The target is a bacterial HEAT repeat domain-containing protein.

Target sequence: MATEKDRQIVQMLDALGAPNHSDPATRTESLLRTVGVWEVAHRLRPLLAERPAETTAFLEYLTEKHPAAADRIHILLTATKGEDKELLKREFGGD

Starting nanobody, numbered sequentially along the chain: EVQLVESGGGLVQAGGSLRLSCVASGIISSLSAMAWYRQPPGNERDWVATIGSRRIYYADSVKGRFTVSRDNAKNTLYLQMNSLEPEDTATYYCWDLLRQIWGQGTLVTVSS

Predicted complex (target, then binder):
């Protein structure tokens, strides 16, 4: 049975442009591998304001399923507030 | 609705220490990242530190001098500030990422 949280996660994967796969876990892993945490955080930043419920559900999902990636995304979303991309590339570039 | 209230600011001599608190009026999820920011007079708000689910990250300018901790039982985020410099003078704010809310700020003035 799909929950509201499950639907919100799929909606976010769609909005983030995650590759098409049969399950959200595979989609999430593929997204993180192909574009990296810097780009995922960049795509998430406007969604925090525009779609807060779905973004919250997705960030909670990441914290549970991909805690190392979630930590990096949390720092990227808080440290810059969109301002210093070069600093963040030095700190977290290569993901 | 949850509110964040910062406290502990004040006037301190250079080289001194202060401990700031950020108390939430509701439940803070241990899964939410929280952060400290500061706004020096006449300048934009700068990031200070983030406490995530597993790790704590600091801006280079405060690393080794500032320590963040969290007491989930008290719904409180702390910022221990040591070896304060005049450049640390600012209004300090806490932020809850999942709720996207700010506190009202607490002023820290470091005199030379």
């Amino acid at each position: 049975m799909a929950t509201e949280k499950d639907r919100q996660i799929v909606q976010m994967l769609d909005a983030l442009g995650a590759p098409n796969h049969s399950d959200p876990a595979t989609r999430t892993e593929s997204l993180l591998r192909t574009v990296g945490v810097w780009e995922v955080a960049h795509r998430l930043r406007p969604l925090l304001a525009e779609r807060p419920a779905e973004t919250t559900a997705f960030l909670e999902y990441l914290t549970e399923k991909h805690p190392a990636a979630a930590d990096r995304i949390h720092i990227l979303l808080t440290a810059t507030k969109g301002e210093d991309k070069e600093l963040l590339k030095r700190e977290f570039g290569g993901d | 609705e949850v509110q964040l209230v910062e406290s502990g600011g004040g006037l301190v001599q250079a080289g001194g220490s202060l401990r700031l608190s950020c108390v939430a009026s509701g439940i803070i999820s241990s899964l939410s990242a929280m952060a400290w920011y500061r706004q020096p007079p006449g300048n934009e708000r700068d990031w200070v530190a983030t406490i995530g689910s597993r790790r704590i990250y600091y801006a280079d300018s405060v690393k080794g001098r500032f320590t963040v901790s969290r007491d989930n039982a008290k719904n409180t985020l702390y910022l221990q500030m040591n070896s304060l410099e005049p450049e640390d003078t600012a209004t300090y704010y806490c932020w809850d990422l999942l709720r996207q809310i700010w506190g009202q700020g607490t002023l820290v003035t470091v005199s030379s």

All structures and binding outcomes described here are computed predictions, and none comes from an assay.

## Variant Y57D/L97E

In the starting nanobody, which is the first working design, Y57 in CDR2 rests against target I75, and L97 in CDR3 contacts target L48, H74, L77 and T78. With both made acidic, the modelled interaction gets much weaker.

No reliable bound structure emerges. A carboxylate is costly to bury against nonpolar surface, which could explain a loss at either position. The variant is discarded.

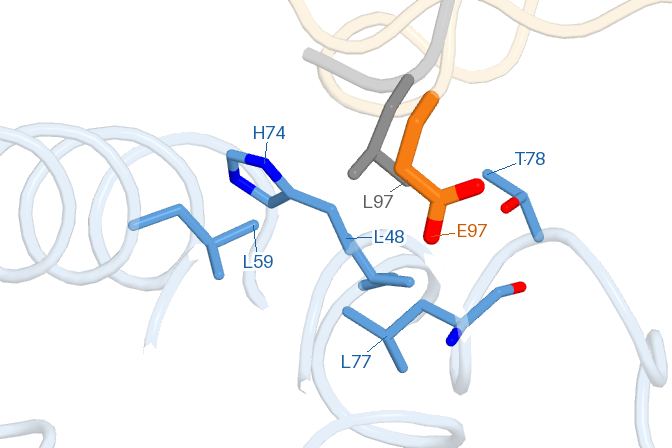
L97E, with the variant laid onto the earlier design's pose, near target L48, L59, H74, L77 and T78 (old side chain gray, new one orange, target residues blue). The close-ups each come from a single predicted structure, whose polar contacts are dashed; the description keeps to bonds found in a majority of the models.

## Variant A35G

Binder A35 in CDR1 touches target T78 with its methyl group. Removing that group is predicted to be highly damaging.

The nanobody can no longer be placed with confidence. Glycine may leave a cavity or loosen the nanobody's own backbone, so A35 stays.

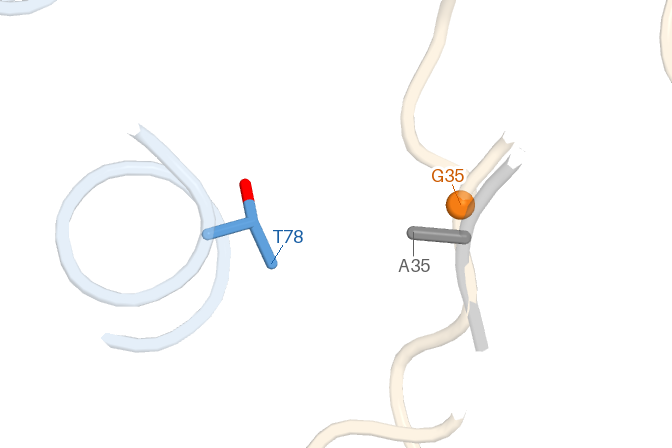
A35G beside target T78.

## Variant Q100N

Binder Q100 in CDR3 lies against target L48. Asparagine, which keeps the amide on a shorter side chain, is expected to reduce affinity.

The binding mode becomes uncertain. Glutamine's extra methylene may be needed to reach the target's leucine, and Q100 is retained.

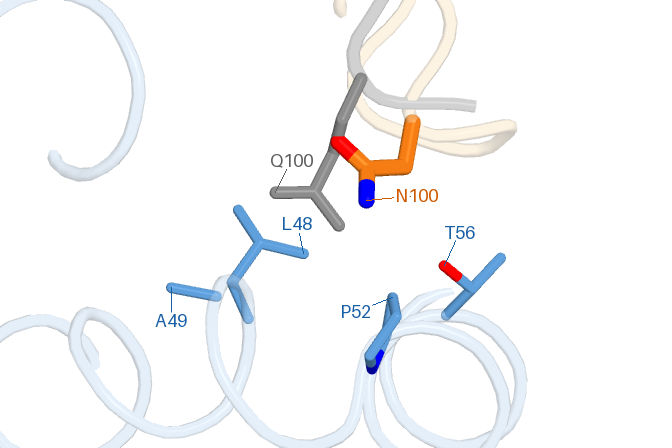
Q100N with target L48, A49, P52 and T56.

## Variant L98Q

Binder L98 in CDR3 contacts target T56, L59 and E60, and its backbone hydrogen-bonds to T56. Glutamine here is predicted to diminish binding sharply.

The model finds no dependable complex. Glutamine offers the same backbone groups, so the likelier problem is a polar amide next to target L59. The mutation is dropped.

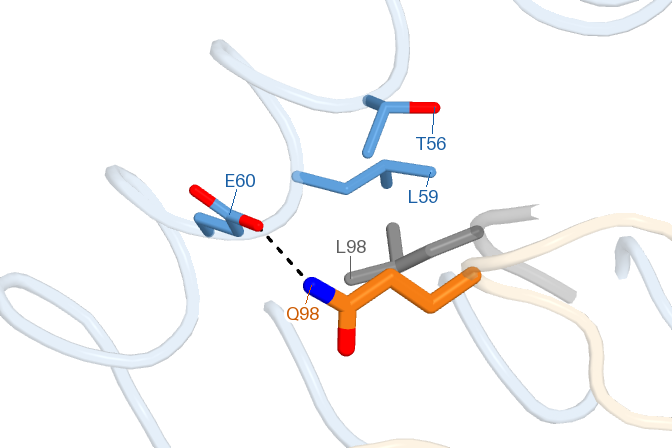
L98Q with target T56, L59 and E60.

## Variant A33L/A35G

This variant enlarges binder A33, which touches target H74, and trims binder A35, which touches target T78. The pair is predicted to be deleterious.

The loss is milder than with A35G alone, but the bound structure remains uncertain, so there is no evidence that leucine fills the space glycine vacates. Neither mutation is kept.

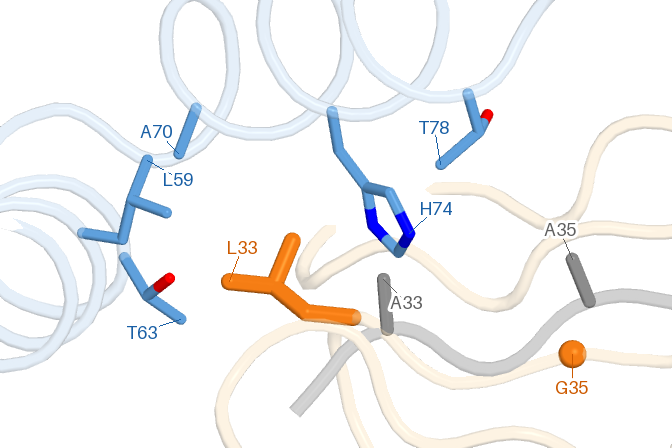
A33L/A35G with target L59, T63, A70, H74 and T78.

## Variant A33S/S53P

Binder A33 contacts target H74, while binder S53 in CDR2 hydrogen-bonds to target D71 through both backbone and side chain. With serine at 33 and proline at 53, the modelled interaction gets stronger.

S33 keeps the contact with target H74 and adds a hydrogen bond to it. P53 gives up the bonds to D71 and sits against target T63 and H74, while binder L31 loses its contact with T63. A small hydroxyl and a rigid ring may together complement the histidine, although their contributions cannot be separated. This variant becomes the working design.

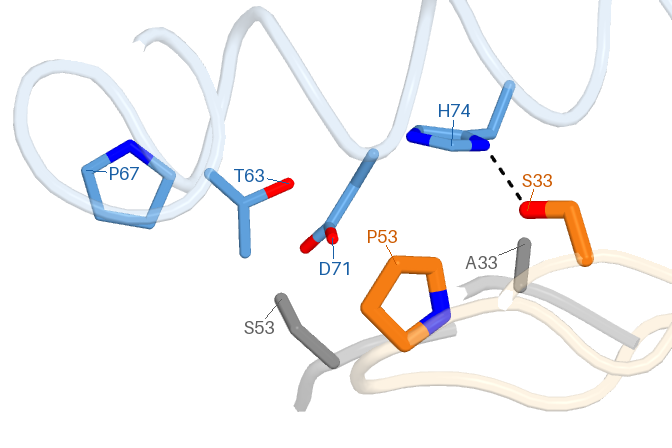
A33S/S53P with target T63, P67, D71 and H74.

## Variant Y57L

In the working design, binder Y57 contacts target I75 and E91. Exchanging its ring for leucine is predicted to diminish binding.

L57 still touches E91 but leaves I75 for target L87. Elsewhere, binder R55 meets target I75 and binder L31 returns to target T63. Nonpolar character alone seems insufficient here, perhaps because tyrosine's length and hydroxyl suit this partly polar surface. Y57 stays.

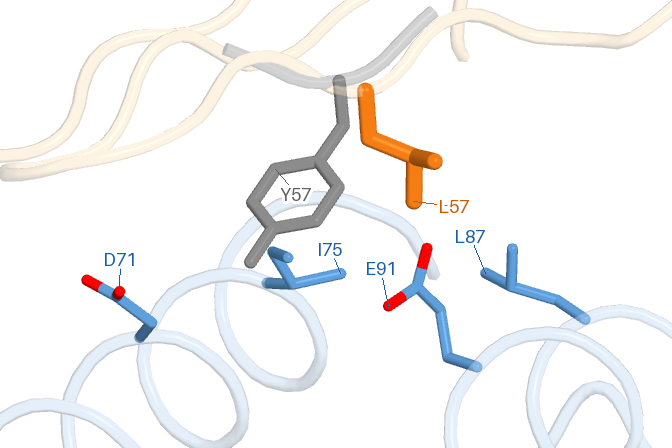
Y57L with target D71, I75, L87 and E91.

## Variant S33N/L97Q

Binder S33 hydrogen-bonds to target H74, and binder L97 sits against target L48, L77 and T78. Placing amides at both positions is expected to reduce affinity greatly.

No trustworthy complex is obtained. As with L97E, a polar group among the target's leucines is a plausible cause, though asparagine may also fit poorly at 33. The variant is set aside.

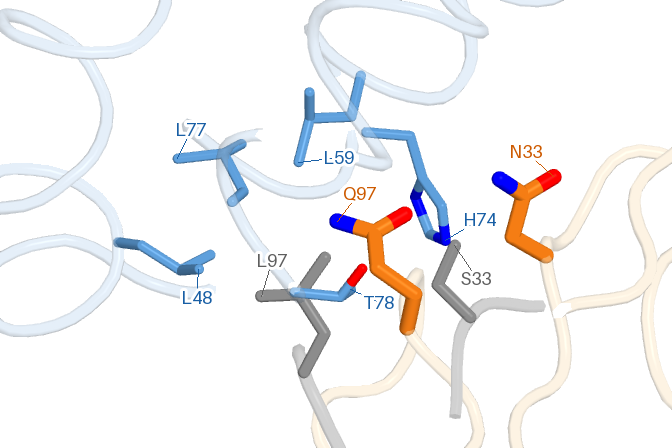
S33N/L97Q with target L48, L59, H74, L77 and T78.

## Variant L98F

In the working design, binder L98 contacts only target T56. Phenylalanine in its place is predicted to boost binding substantially.

F98 spans target T56, L59, E60 and H74. The larger ring probably fills a surface that leucine covers incompletely, without the cost of burying a polar group as in L98Q. As the only mutation, it accounts for the gain, and it joins A33S/S53P in the working design.

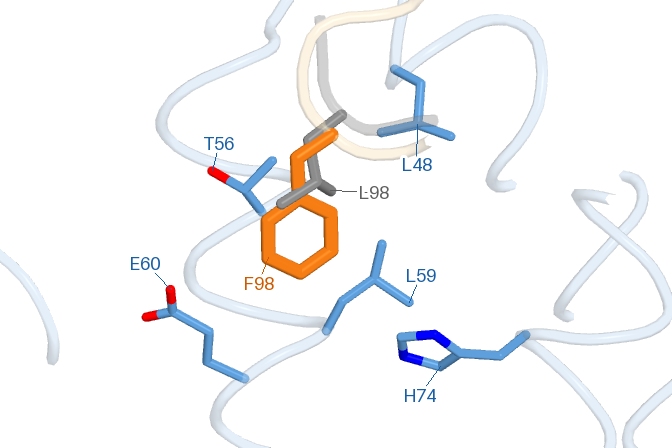
L98F with target L48, T56, L59, E60 and H74.

## Variant S33F/Y57F

Binder S33 hydrogen-bonds to target H74, and binder Y57 now lies against target I75 and F92. Phenylalanine at both positions is predicted to be strongly deleterious.

F33 touches target T63 and H74 without the hydrogen bond, and F57 adds contacts with target D71 and E91. Binder R55 gains a salt bridge to target E91, but binder Y37 loses target K81 and binder L31 loses target E60. Bulk at 33 may shift the nanobody, or either missing hydroxyl may matter. The variant is rejected.

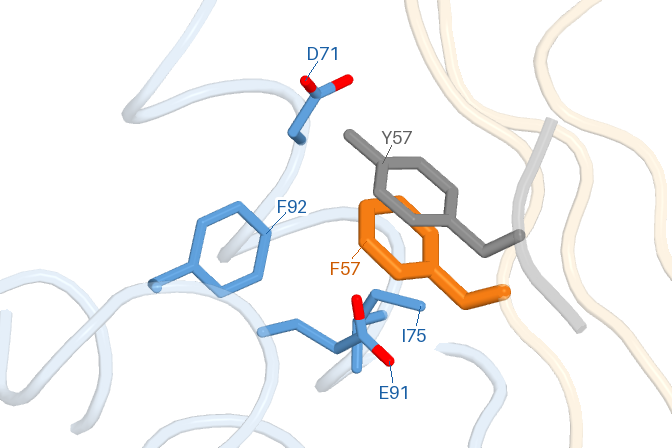
Y57F with target D71, I75, E91 and F92.

## Variant P53A/Y57K

Binder P53 contacts target T63 and H74, and binder Y57 contacts target I75 and F92. With alanine and lysine in their places, the modelled interaction gets far weaker.

A53 only grazes target D71. K57 keeps I75 and forms a salt bridge with target E91, but leaves F92. Binder W47 also loses target I75, and binder L97 loses target L48. An exposed salt bridge probably cannot repay so much lost packing, and the working design is unchanged.

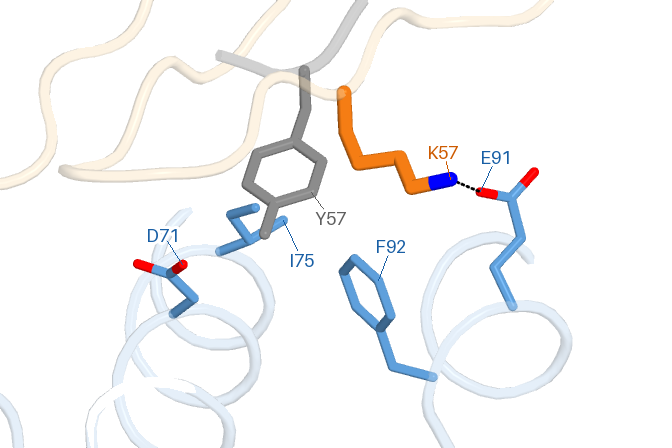
Y57K with target D71, I75, E91 and F92.

## Variant S33T/L97F

Binder S33 hydrogen-bonds to target H74, which binder L97 also touches, along with target L48, L77 and T78. Enlarging both residues is predicted to be very damaging.

T33 has a hydroxyl but makes no hydrogen bond to the histidine. F97 keeps leucine's partners and adds target L59, while binder Y37 loses target K81 and binder L31 loses target E60. Either larger side chain may disturb the fit around H74, so both are discarded.

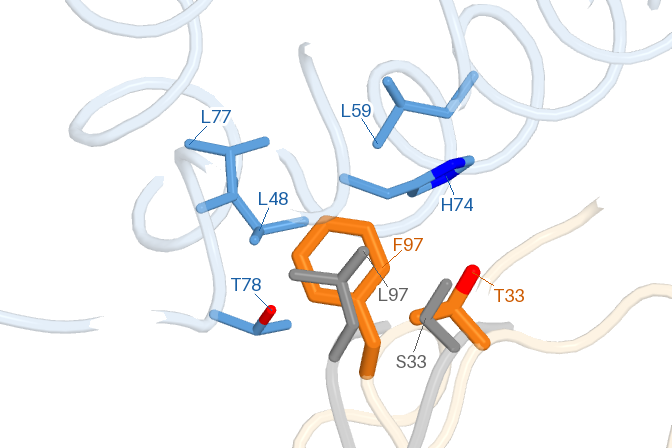
S33T/L97F with target L48, L59, H74, L77 and T78.

## Variant L31D/F98D

Binder L31 touches target E60, and binder F98 covers target T56, L59, E60 and H74. Aspartate at both positions is expected to reduce affinity severely.

The model cannot settle on a bound structure. Both new charges would lie near target E60 and probably be repelled, and the ring at 98 is lost as well. The variant is not kept.

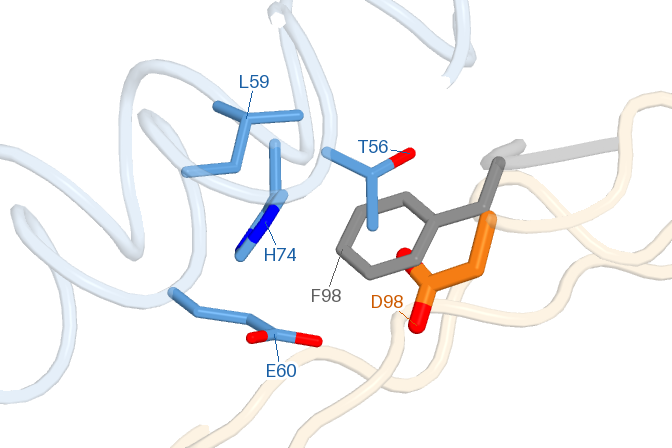
F98D with target T56, L59, E60 and H74.

## Variant S33I/Y57L

This variant replaces binder S33, the hydrogen-bond partner of target H74, and binder Y57, which rests on target I75 and F92. The change is predicted to diminish binding greatly.

I33 touches H74 without bonding to it, and L57 keeps tyrosine's partners. Salt bridges appear from binder D46 to target K81 and from binder K63 to target E91, but binder Y37 loses K81 and binder P53 loses H74. The loss may reflect a disturbed histidine site on top of the earlier cost of Y57L. The working design stands.

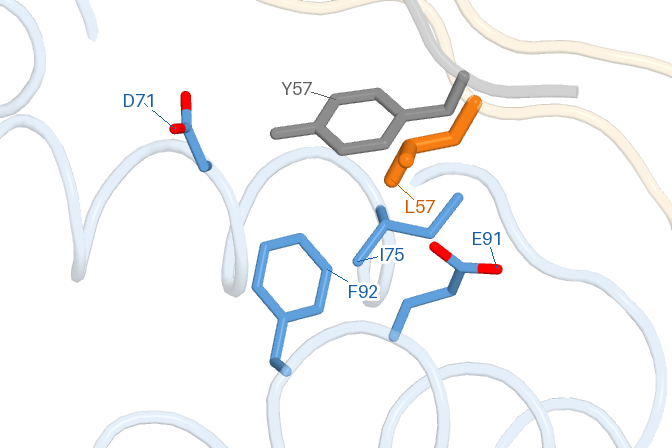
Y57L with target D71, I75, E91 and F92.

## Variant L31I

Binder L31 in CDR1 lies against target E60. With its isomer isoleucine, the modelled interaction gets weaker.

I31 touches the same residue, so the contacts do not explain the difference. Branching closer to the backbone may suit the loop less well, and L31 is retained.

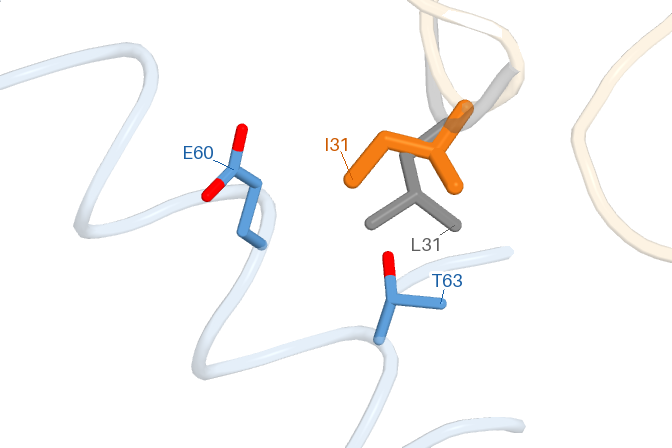
L31I with target E60 and T63.

## Variant S33A/Y57L

Binder S33, bonded to target H74, reverts to alanine, while binder Y57, against target I75 and F92, becomes leucine. The combination is predicted to be highly deleterious.

A33 touches H74 but cannot hydrogen-bond to it, and L57 keeps I75 while trading F92 for target L87 and E91. Binder Y37 loses target K81, and binder W47 loses target I75. The drop exceeds that for Y57L alone, which hints that the serine hydroxyl matters, although that earlier variant lacked F98. Neither mutation is carried forward.

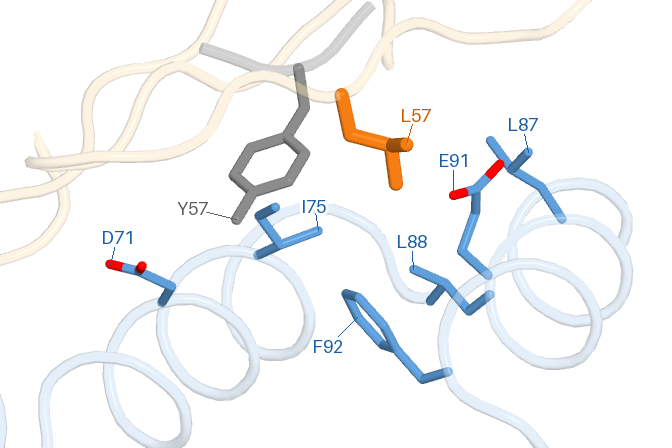
Y57L with target D71, I75, L87, L88, E91 and F92.

## The final design

The best design overall is A33S/S53P/L98F. Its interface is modelled with confidence, and it is predicted to bind much more strongly than the starting nanobody.

Final sequence: EVQLVESGGGLVQAGGSLRLSCVASGIISSLSSMAWYRQPPGNERDWVATIGPRRIYYADSVKGRFTVSRDNAKNTLYLQMNSLEPEDTATYYCWDLFRQIWGQGTLVTVSS

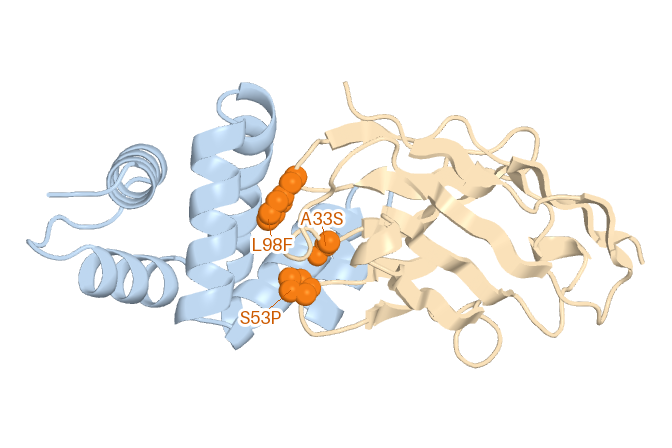
The final complex, with the target pale blue, the binder pale orange and the side chains that differ from the start as orange spheres.

## What the predictions favor

The predictions favor close nonpolar packing by CDR3 on the target's helices. Binder position 98 does best with phenylalanine across target T56, L59, E60 and H74, and position 97 with leucine against target L48, H74, L77 and T78. Beside them, glutamine at 100 reaches target L48.

Around target H74, the favored pairing is a small hydrogen-bonding serine at binder 33 and proline at 53. Tyrosine is preferred at binder 57, over target I75 and F92, as are leucine at 31 and alanine at 35. The unmutated binder residues Y37, W47, T50 and W95 cover the target surface around I75, T78 and K81, and binder R54 forms a salt bridge with target D71.

The predictions argue against charged or amide side chains at binder 97 and 98, glycine at 35, a shorter side chain at 100 and leucine at 57. Larger residues at 33 and phenylalanine at 97 also look unfavorable, though they appear only alongside other mutations. New salt bridges to target E91 do not rescue variants that give up contacts around target H74 and K81.